The target is a DUF493 domain-containing protein from Sporocytophaga, and the sequence used here may represent a single domain of it. Its binding site is formed by β-strands and the loops beside them, and the binder is a helical miniprotein of 92 residues. The structures and outcomes described below are all computed predictions, and none has been measured.

Target sequence: MEDKKFKGLQERLEKLSWPSIYMFKFIVPTEKEKELVDIFEGRITEKKYSQKGNYVSVTSTFAVESGDSVLHYYKEASKIEGVVAL

Starting binder sequence: NIGASEKLIKLIVKKMKKADPGVDEKEGKKIAKEMDNEFYKAVTKSNLNKADLIQKANEILKAFLKKYPSKMKILAVIVTELLAHYSKFVPN

Folding the sequences together gives this model.
């Protein structure tokens, strides 16, 4: 069973035209930064650390071929403990 | 001049060959320069911020997909690299 938590996102992505430039934005605990960056294979366009340095906001913006590719990135990022998708 | 340098164009050609090994290099280079011209015009003739630039890059990508419907892989490479390049010249 494909995870029900992605069904709404999948339906919205199916209504968009592809390929498209997509902006991924996630917040993770700072110690999880490398795991998140590795998912995007160095295509990071911006990082911003919280005032106390406990969290980092990571932005990756690039042309994505399909909604399924977008879902893949969300699924991989969701495995990181403490991640928040923006 | 903020246009893509010959060095950047060569890097883009290398990346497009990696994404699509069958690409004709001369054609890929021509398309990269065509897309660079569209970005150059957008950035030099308007006061775009980064969000505006991303929206414009999507418009450019869609226009090029209509012109080159079989070339999605190389167009994705070109637009991604040019967006990264021109982002340096616009405010947040």
């Amino acid at each position: 069973m494909e995870d029900k938590k992605f069904k709404g996102l999948q339906e919205r992505l199916e209504k968009l035209s592809w390929p498209s430039i997509y902006m991924f934005k996630f917040i993770v605990p700072t110690e999880k930064e490398k795991e998140l960056v590795d998912i995007f294979e160095g295509r990071i366009t911006e990082k911003k650390y919280s005032q106390k340095g406990n969290y980092v906001s990571v932005t990756s913006t690039f042309a994505v071929e399909s909604g399924d590719s977008v879902l893949h990135y969300y699924k991989e990022a969701s495995k990181i403990e403490g991640v928040v998708a923006l | 001049n903020i246009g893509a340098s010959e060095k950047l164009i060569k890097l883009i050609v290398k990346k497009m060959k990696k994404a699509d090994p069958g690409v004709d290099e001369k054609e890929g280079k021509k398309i990269a320069k065509e897309m660079d011209n569209e970005f150059y015009k957008a950035v030099t003739k308007s006061n775009l911020n980064k969000a505006d630039l991303i929206q414009k890059a999507n418009e450019i990508l869609k226009a090029f997909l209509k012109k080159y419907p079989s070339k999605m892989k190389i167009l994705a490479v070109i637009v991604t690299e040019l967006l990264a390049h021109y982002s340096k010249f616009v405010p947040n």

The starting design presents its third and fourth helices to the site. On helix 3, Ile54 rests against target Thr61, Asn58 hydrogen-bonds to target Ser20 and the backbone of Ile21, and Lys62 hydrogen-bonds to target Ser17 and the backbone of Pro19. Binder Leu61, Leu65 and Met72 gather around that proline, with Met72 also reaching target Glu65. On helix 4, Val79 and Leu83 cover target Ile21, while Thr80 meets target Phe62 and the backbone of Ala63. Each step mutates one binder residue in the reference, meaning the best design so far, and is judged against it.

The Thr80Ser variant is predicted to bind about as strongly as the reference. Serine lacks the methyl group of threonine but keeps its hydroxyl, and it preserves both the contact with target Phe62 and the hydrogen bond to the Ala63 backbone. Binder Val79 loses touch with target Ile21 at no evident cost. The methyl group therefore appears dispensable, and the reference stands.

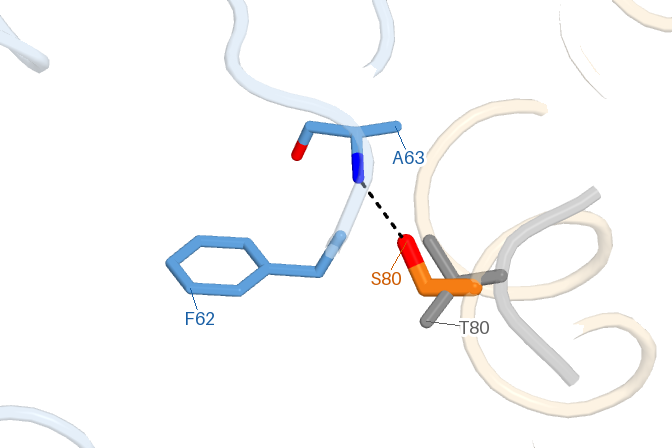
Thr80Ser beside target Phe62 and Ala63, with the old side chain in gray, the new one in orange and target residues in blue. The close-ups each come from a single predicted structure, whose polar contacts are dashed; some don't hold up in repeat predictions, and the text doesn't count them.

In the Met72Ile variant, predicted recognition of the target is intact. Methionine spans target Pro19 and Glu65, whereas the shorter, branched isoleucine reaches only the proline. Nonpolar contact with the glutamate thus seems to contribute little, and the mutation is not kept.

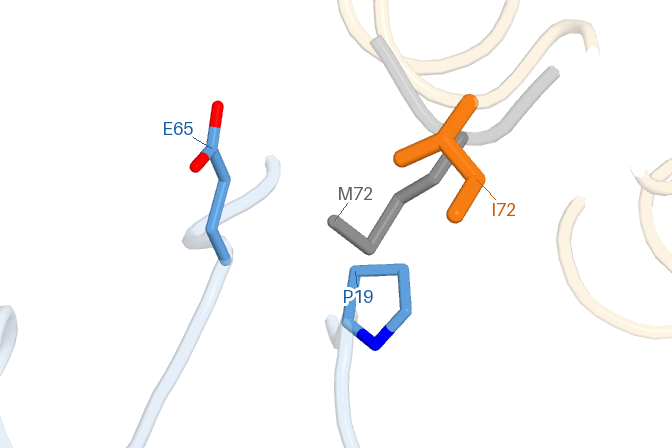
Met72Ile with target Pro19 and Glu65.

Swapping in Met72Leu is expected to leave an equally good binder. Leucine touches both target Pro19 and Glu65, as methionine does. The three hydrophobic side chains seem interchangeable at this position, and the reference retains methionine.

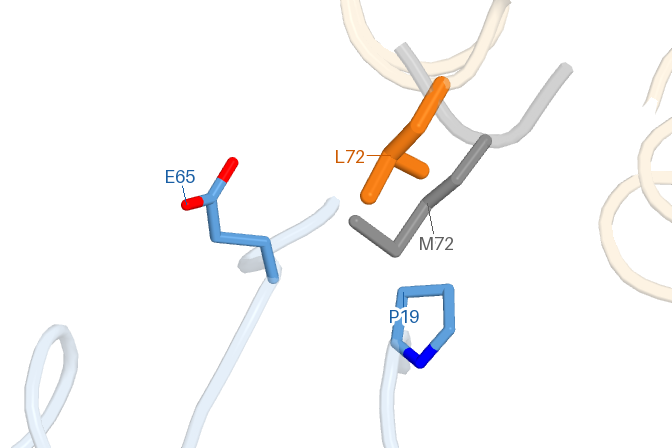
Met72Leu with target Pro19 and Glu65.

Lys73Arg seems to leave predicted affinity intact. Lysine only grazes target Glu65, and arginine does the same. Either could in principle pair with a carboxylate, but neither forms a salt bridge from this position, so the exchange offers nothing to carry forward.

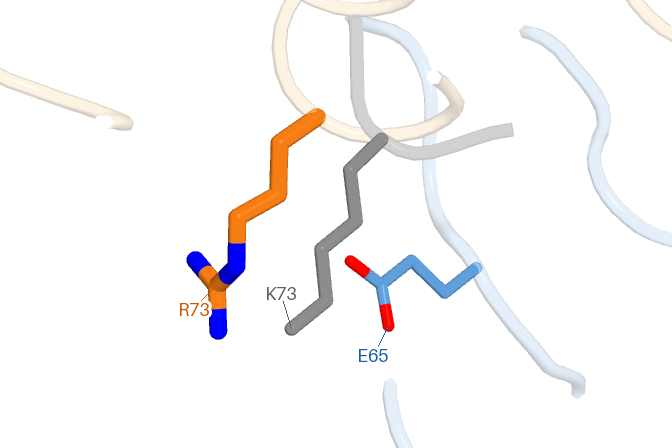
Lys73Arg near target Glu65.

The Leu61Glu variant is predicted to bind far less strongly than the reference. Leucine lies against the nonpolar ring of target Pro19, while the glutamate variant yields no reliable model of the complex. A likely reason is that a carboxylate in this hydrophobic cluster must shed water without gaining a charged partner. The mutation is discarded.

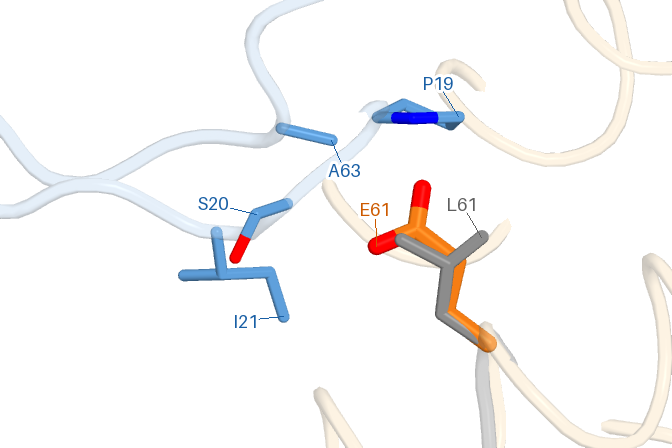
Leu61Glu, with the variant overlaid on the earlier design's pose, near target Pro19, Ser20, Ile21 and Ala63.

In the Asn58Tyr variant, modelled recognition is essentially unchanged. The asparagine's hydrogen bonds to target Ser20 and Ile21 give way to simple contact between tyrosine and Ser20. Binder Lys62 also loses its hydrogen bonds, and Ile54 comes to touch target Ile21 as Leu83 leaves it. The new packing may compensate, or the polar network may be worth little, since such groups can bond to water instead. Asn58 stays in the reference.

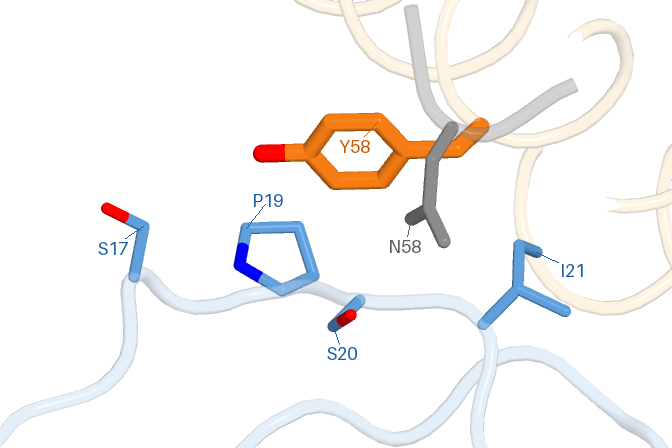
Asn58Tyr with target Ser17, Pro19, Ser20 and Ile21.

Introducing Ala76Gly is expected to give a binder of similar strength. Alanine makes only marginal contact with target Ala63, as does glycine. The methyl group apparently adds little to the interface, and its removal is not adopted.

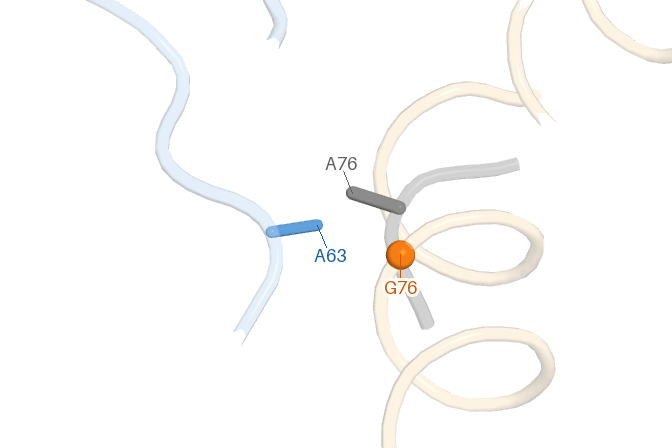
Ala76Gly near target Ala63.

Thr80Val seems to diminish predicted affinity. Valine is close to threonine in shape, but has a methyl group in place of the hydroxyl that bonds to the backbone of target Ala63. The variant cannot be placed on the target with confidence, so its contacts are unknown. Set beside the tolerated serine, the result suggests that the hydroxyl is what matters, and Thr80 is retained.

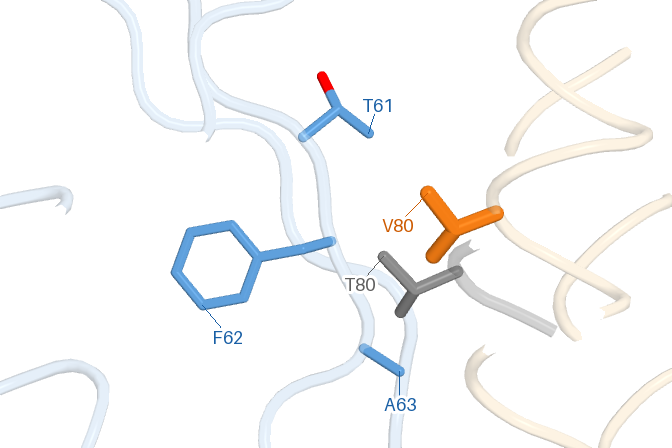
Thr80Val with target Thr61, Phe62 and Ala63.

The Ala57Val variant is predicted to bind less strongly than the reference. Alanine sits at the fringe of target Ile21, and with valine no dependable binding arrangement emerges. The larger side chain may crowd its neighbours, and β-branching suits a helix less well than alanine does, though neither explanation can be confirmed. The reference is unchanged.

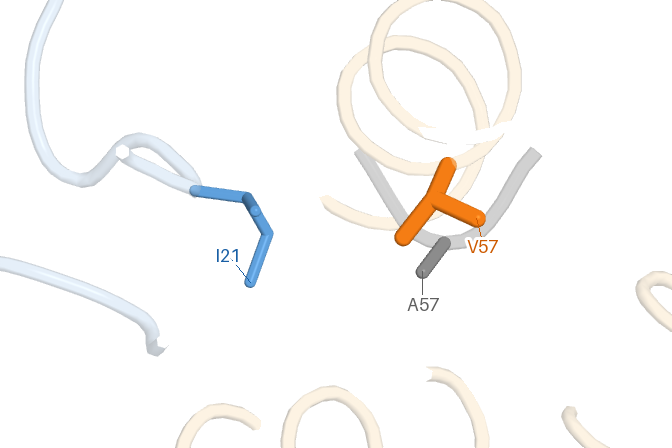
Ala57Val near target Ile21.

In the Thr80Arg variant, predicted recognition is poorer. Threonine fits against target Phe62 and the Ala63 backbone, whereas the arginine variant has no trustworthy bound structure. Arginine can donate hydrogen bonds, but its long, charged side chain probably cannot reproduce one made so close to the helix. This mutation is also set aside.

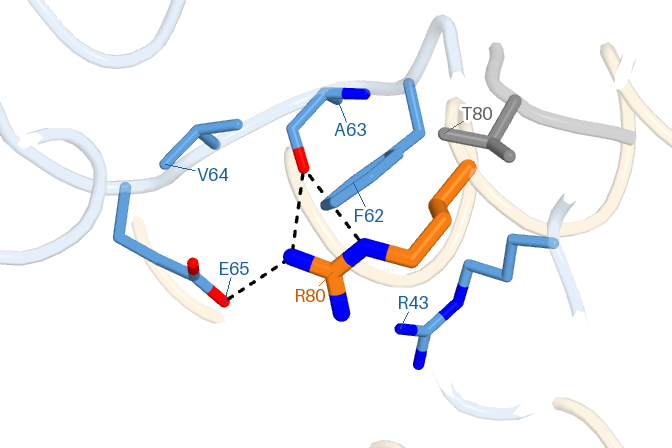
Thr80Arg with target Arg43, Phe62, Ala63, Val64 and Glu65.

Swapping in Ala84His is expected to make a stronger binder. Alanine has no consistent contact with the target, whereas histidine reaches target Thr45 and hydrogen-bonds to the backbone of Thr61. Binder Lys62 loses its bond to the Pro19 backbone, but the balance is favourable. One turn along the helix from Thr80, the imidazole plausibly supplies a further anchor on the same target strand. This variant becomes the reference.

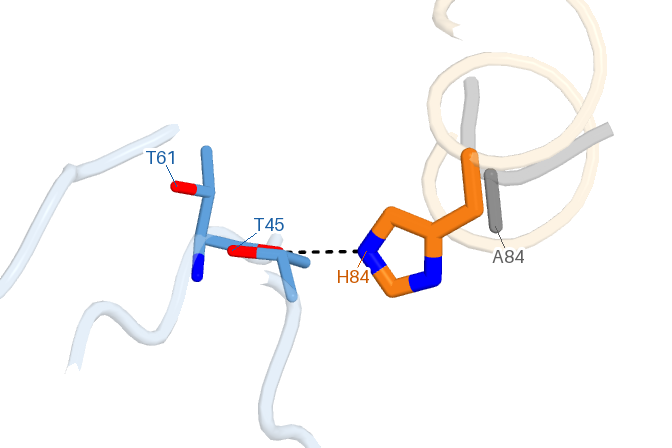
Ala84His with target Thr45 and Thr61.

Met72Lys seems to enhance predicted affinity greatly. Lysine keeps the contact with target Pro19 but loses the one with Glu65, and binder Leu61 shifts from target Pro19 to Ser20. These contacts do not explain so large a gain. Because isoleucine and leucine made no difference here, albeit before His84 was present, the positive charge is a plausible cause. It may be attracted to the nearby Glu65, although this model shows no salt bridge. The reference now carries Ala84His + Met72Lys.

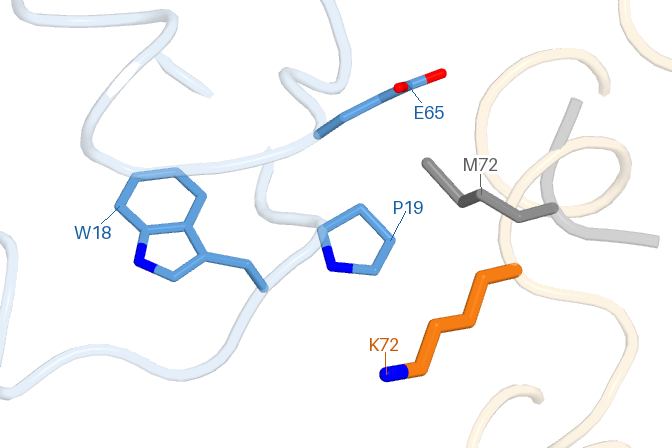
Met72Lys with target Trp18, Pro19 and Glu65.

Tested on this new reference, the Thr80Val variant is predicted to bind far less strongly. This time the complex can be modelled, and valine still touches target Phe62 while the hydrogen bond to the Ala63 backbone disappears. That supports the earlier inference, since a nonpolar group here would cover a backbone polar atom without satisfying it. Thr80 again stays.

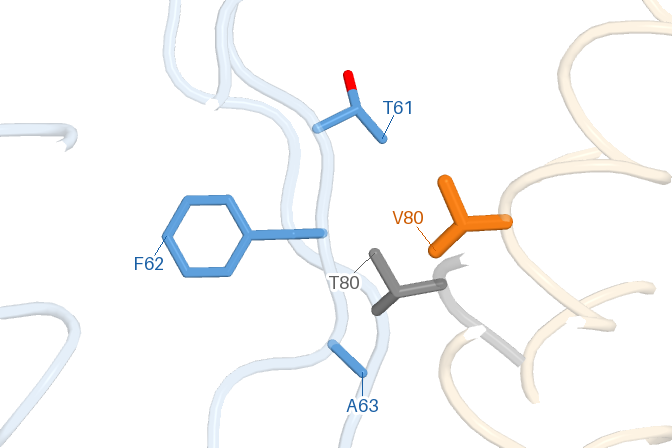
Thr80Val with target Thr61, Phe62 and Ala63.

In the Ala57Tyr variant, modelled recognition is poorer. Despite its size, tyrosine only brushes target Ile21, as alanine does. Binder Ile54 gains contact with Ile21 and Ala76 with target Pro19, so the contacts offer no clear account of the decline. Taken with the valine result, it suggests that added bulk at position 57 disturbs the fit without supplying useful surface, and alanine is kept.

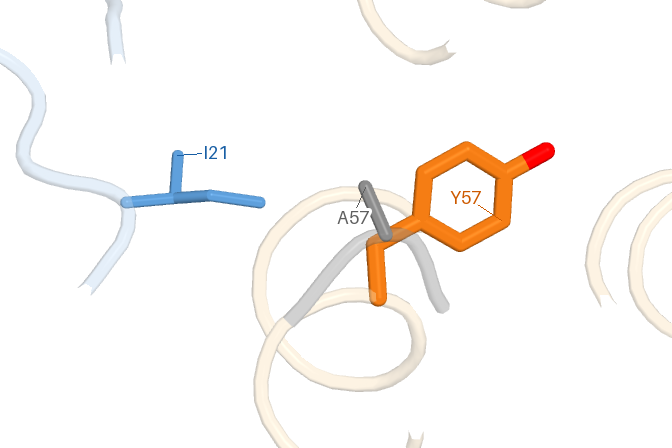
Ala57Tyr near target Ile21.

Introducing Ala76Met is expected to yield a stronger binder. Alanine just skims target Pro19 and Ala63, whereas methionine lies against both and extends to Val64 and Glu65. Its flexible, nonpolar chain appears to fill space that alanine and glycine leave empty. Binder Lys72 now forms a salt bridge with target Glu65, which may share in the gain, while His84 moves from target Thr45 to Ile44 and Leu61 leaves target Ser20. The mutation joins the reference.

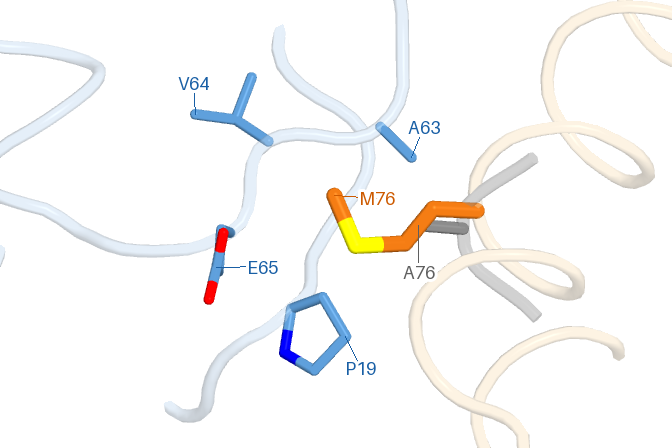
Ala76Met with target Pro19, Ala63, Val64 and Glu65.

Leu83Phe seems to leave predicted affinity intact. Leucine covers target Ile21, while phenylalanine meets target Thr61 instead. Binder Ile54 gains contact with target Met23, and Asn58 settles against Ser20. The aromatic ring appears to redistribute the packing without improving it, so Leu83 remains.

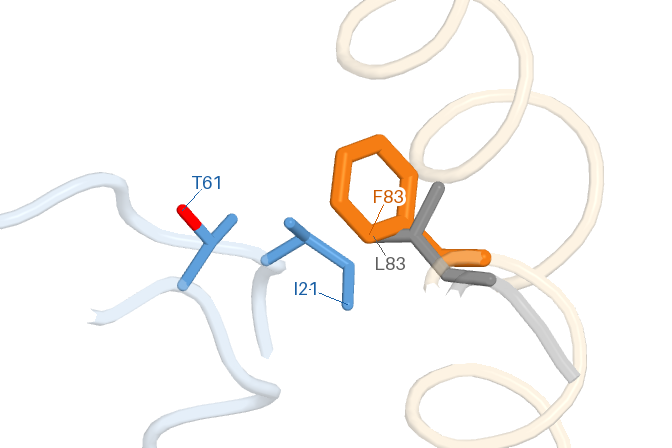
Leu83Phe with target Ile21 and Thr61.

The best design overall is Ala84His + Met72Lys + Ala76Met, with all three mutations on helix 4. It is predicted to bind far more strongly than the starting design, and its interface is modelled with confidence.

Final binder sequence: NIGASEKLIKLIVKKMKKADPGVDEKEGKKIAKEMDNEFYKAVTKSNLNKADLIQKANEILKAFLKKYPSKKKILMVIVTELLHHYSKFVPN

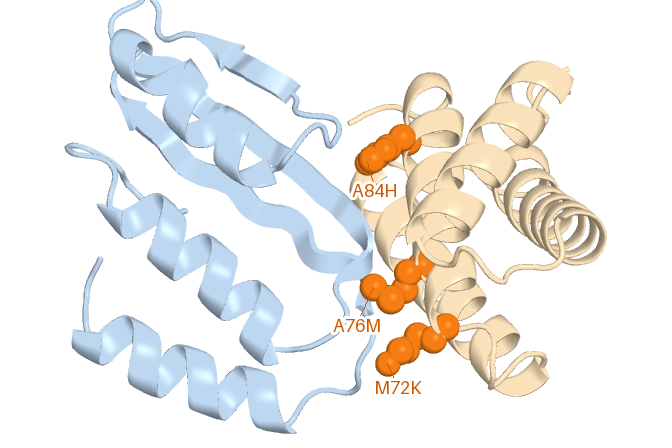
The whole final complex, with the target in pale blue, the binder in pale orange and the side chains that differ from the start as orange spheres.

For this target, the predictions favour a binder that pairs hydrogen bonds to the strand backbone with nonpolar cover of Pro19 and Ile21. Binder position 80 calls for a small hydroxyl side chain, threonine or serine, directed at the backbone of target Ala63, and histidine at 84 adds a bond to the backbone of target Thr61. Around target Pro19, the models favour leucine at 61, accompanied by Leu65, and a long hydrophobic residue such as methionine at 76. Position 72 does best with lysine, whose chain can lie along the proline while its charge approaches target Glu65. Binder Val79 and Leu83 cover target Ile21, and Asn58 bonds to its backbone, although positions 58 and 83 each tolerate an aromatic replacement. The changes to avoid, on these predictions, are a negative charge at 61, the loss of the hydroxyl at 80 to valine or arginine, and side chains bulkier than alanine at 57.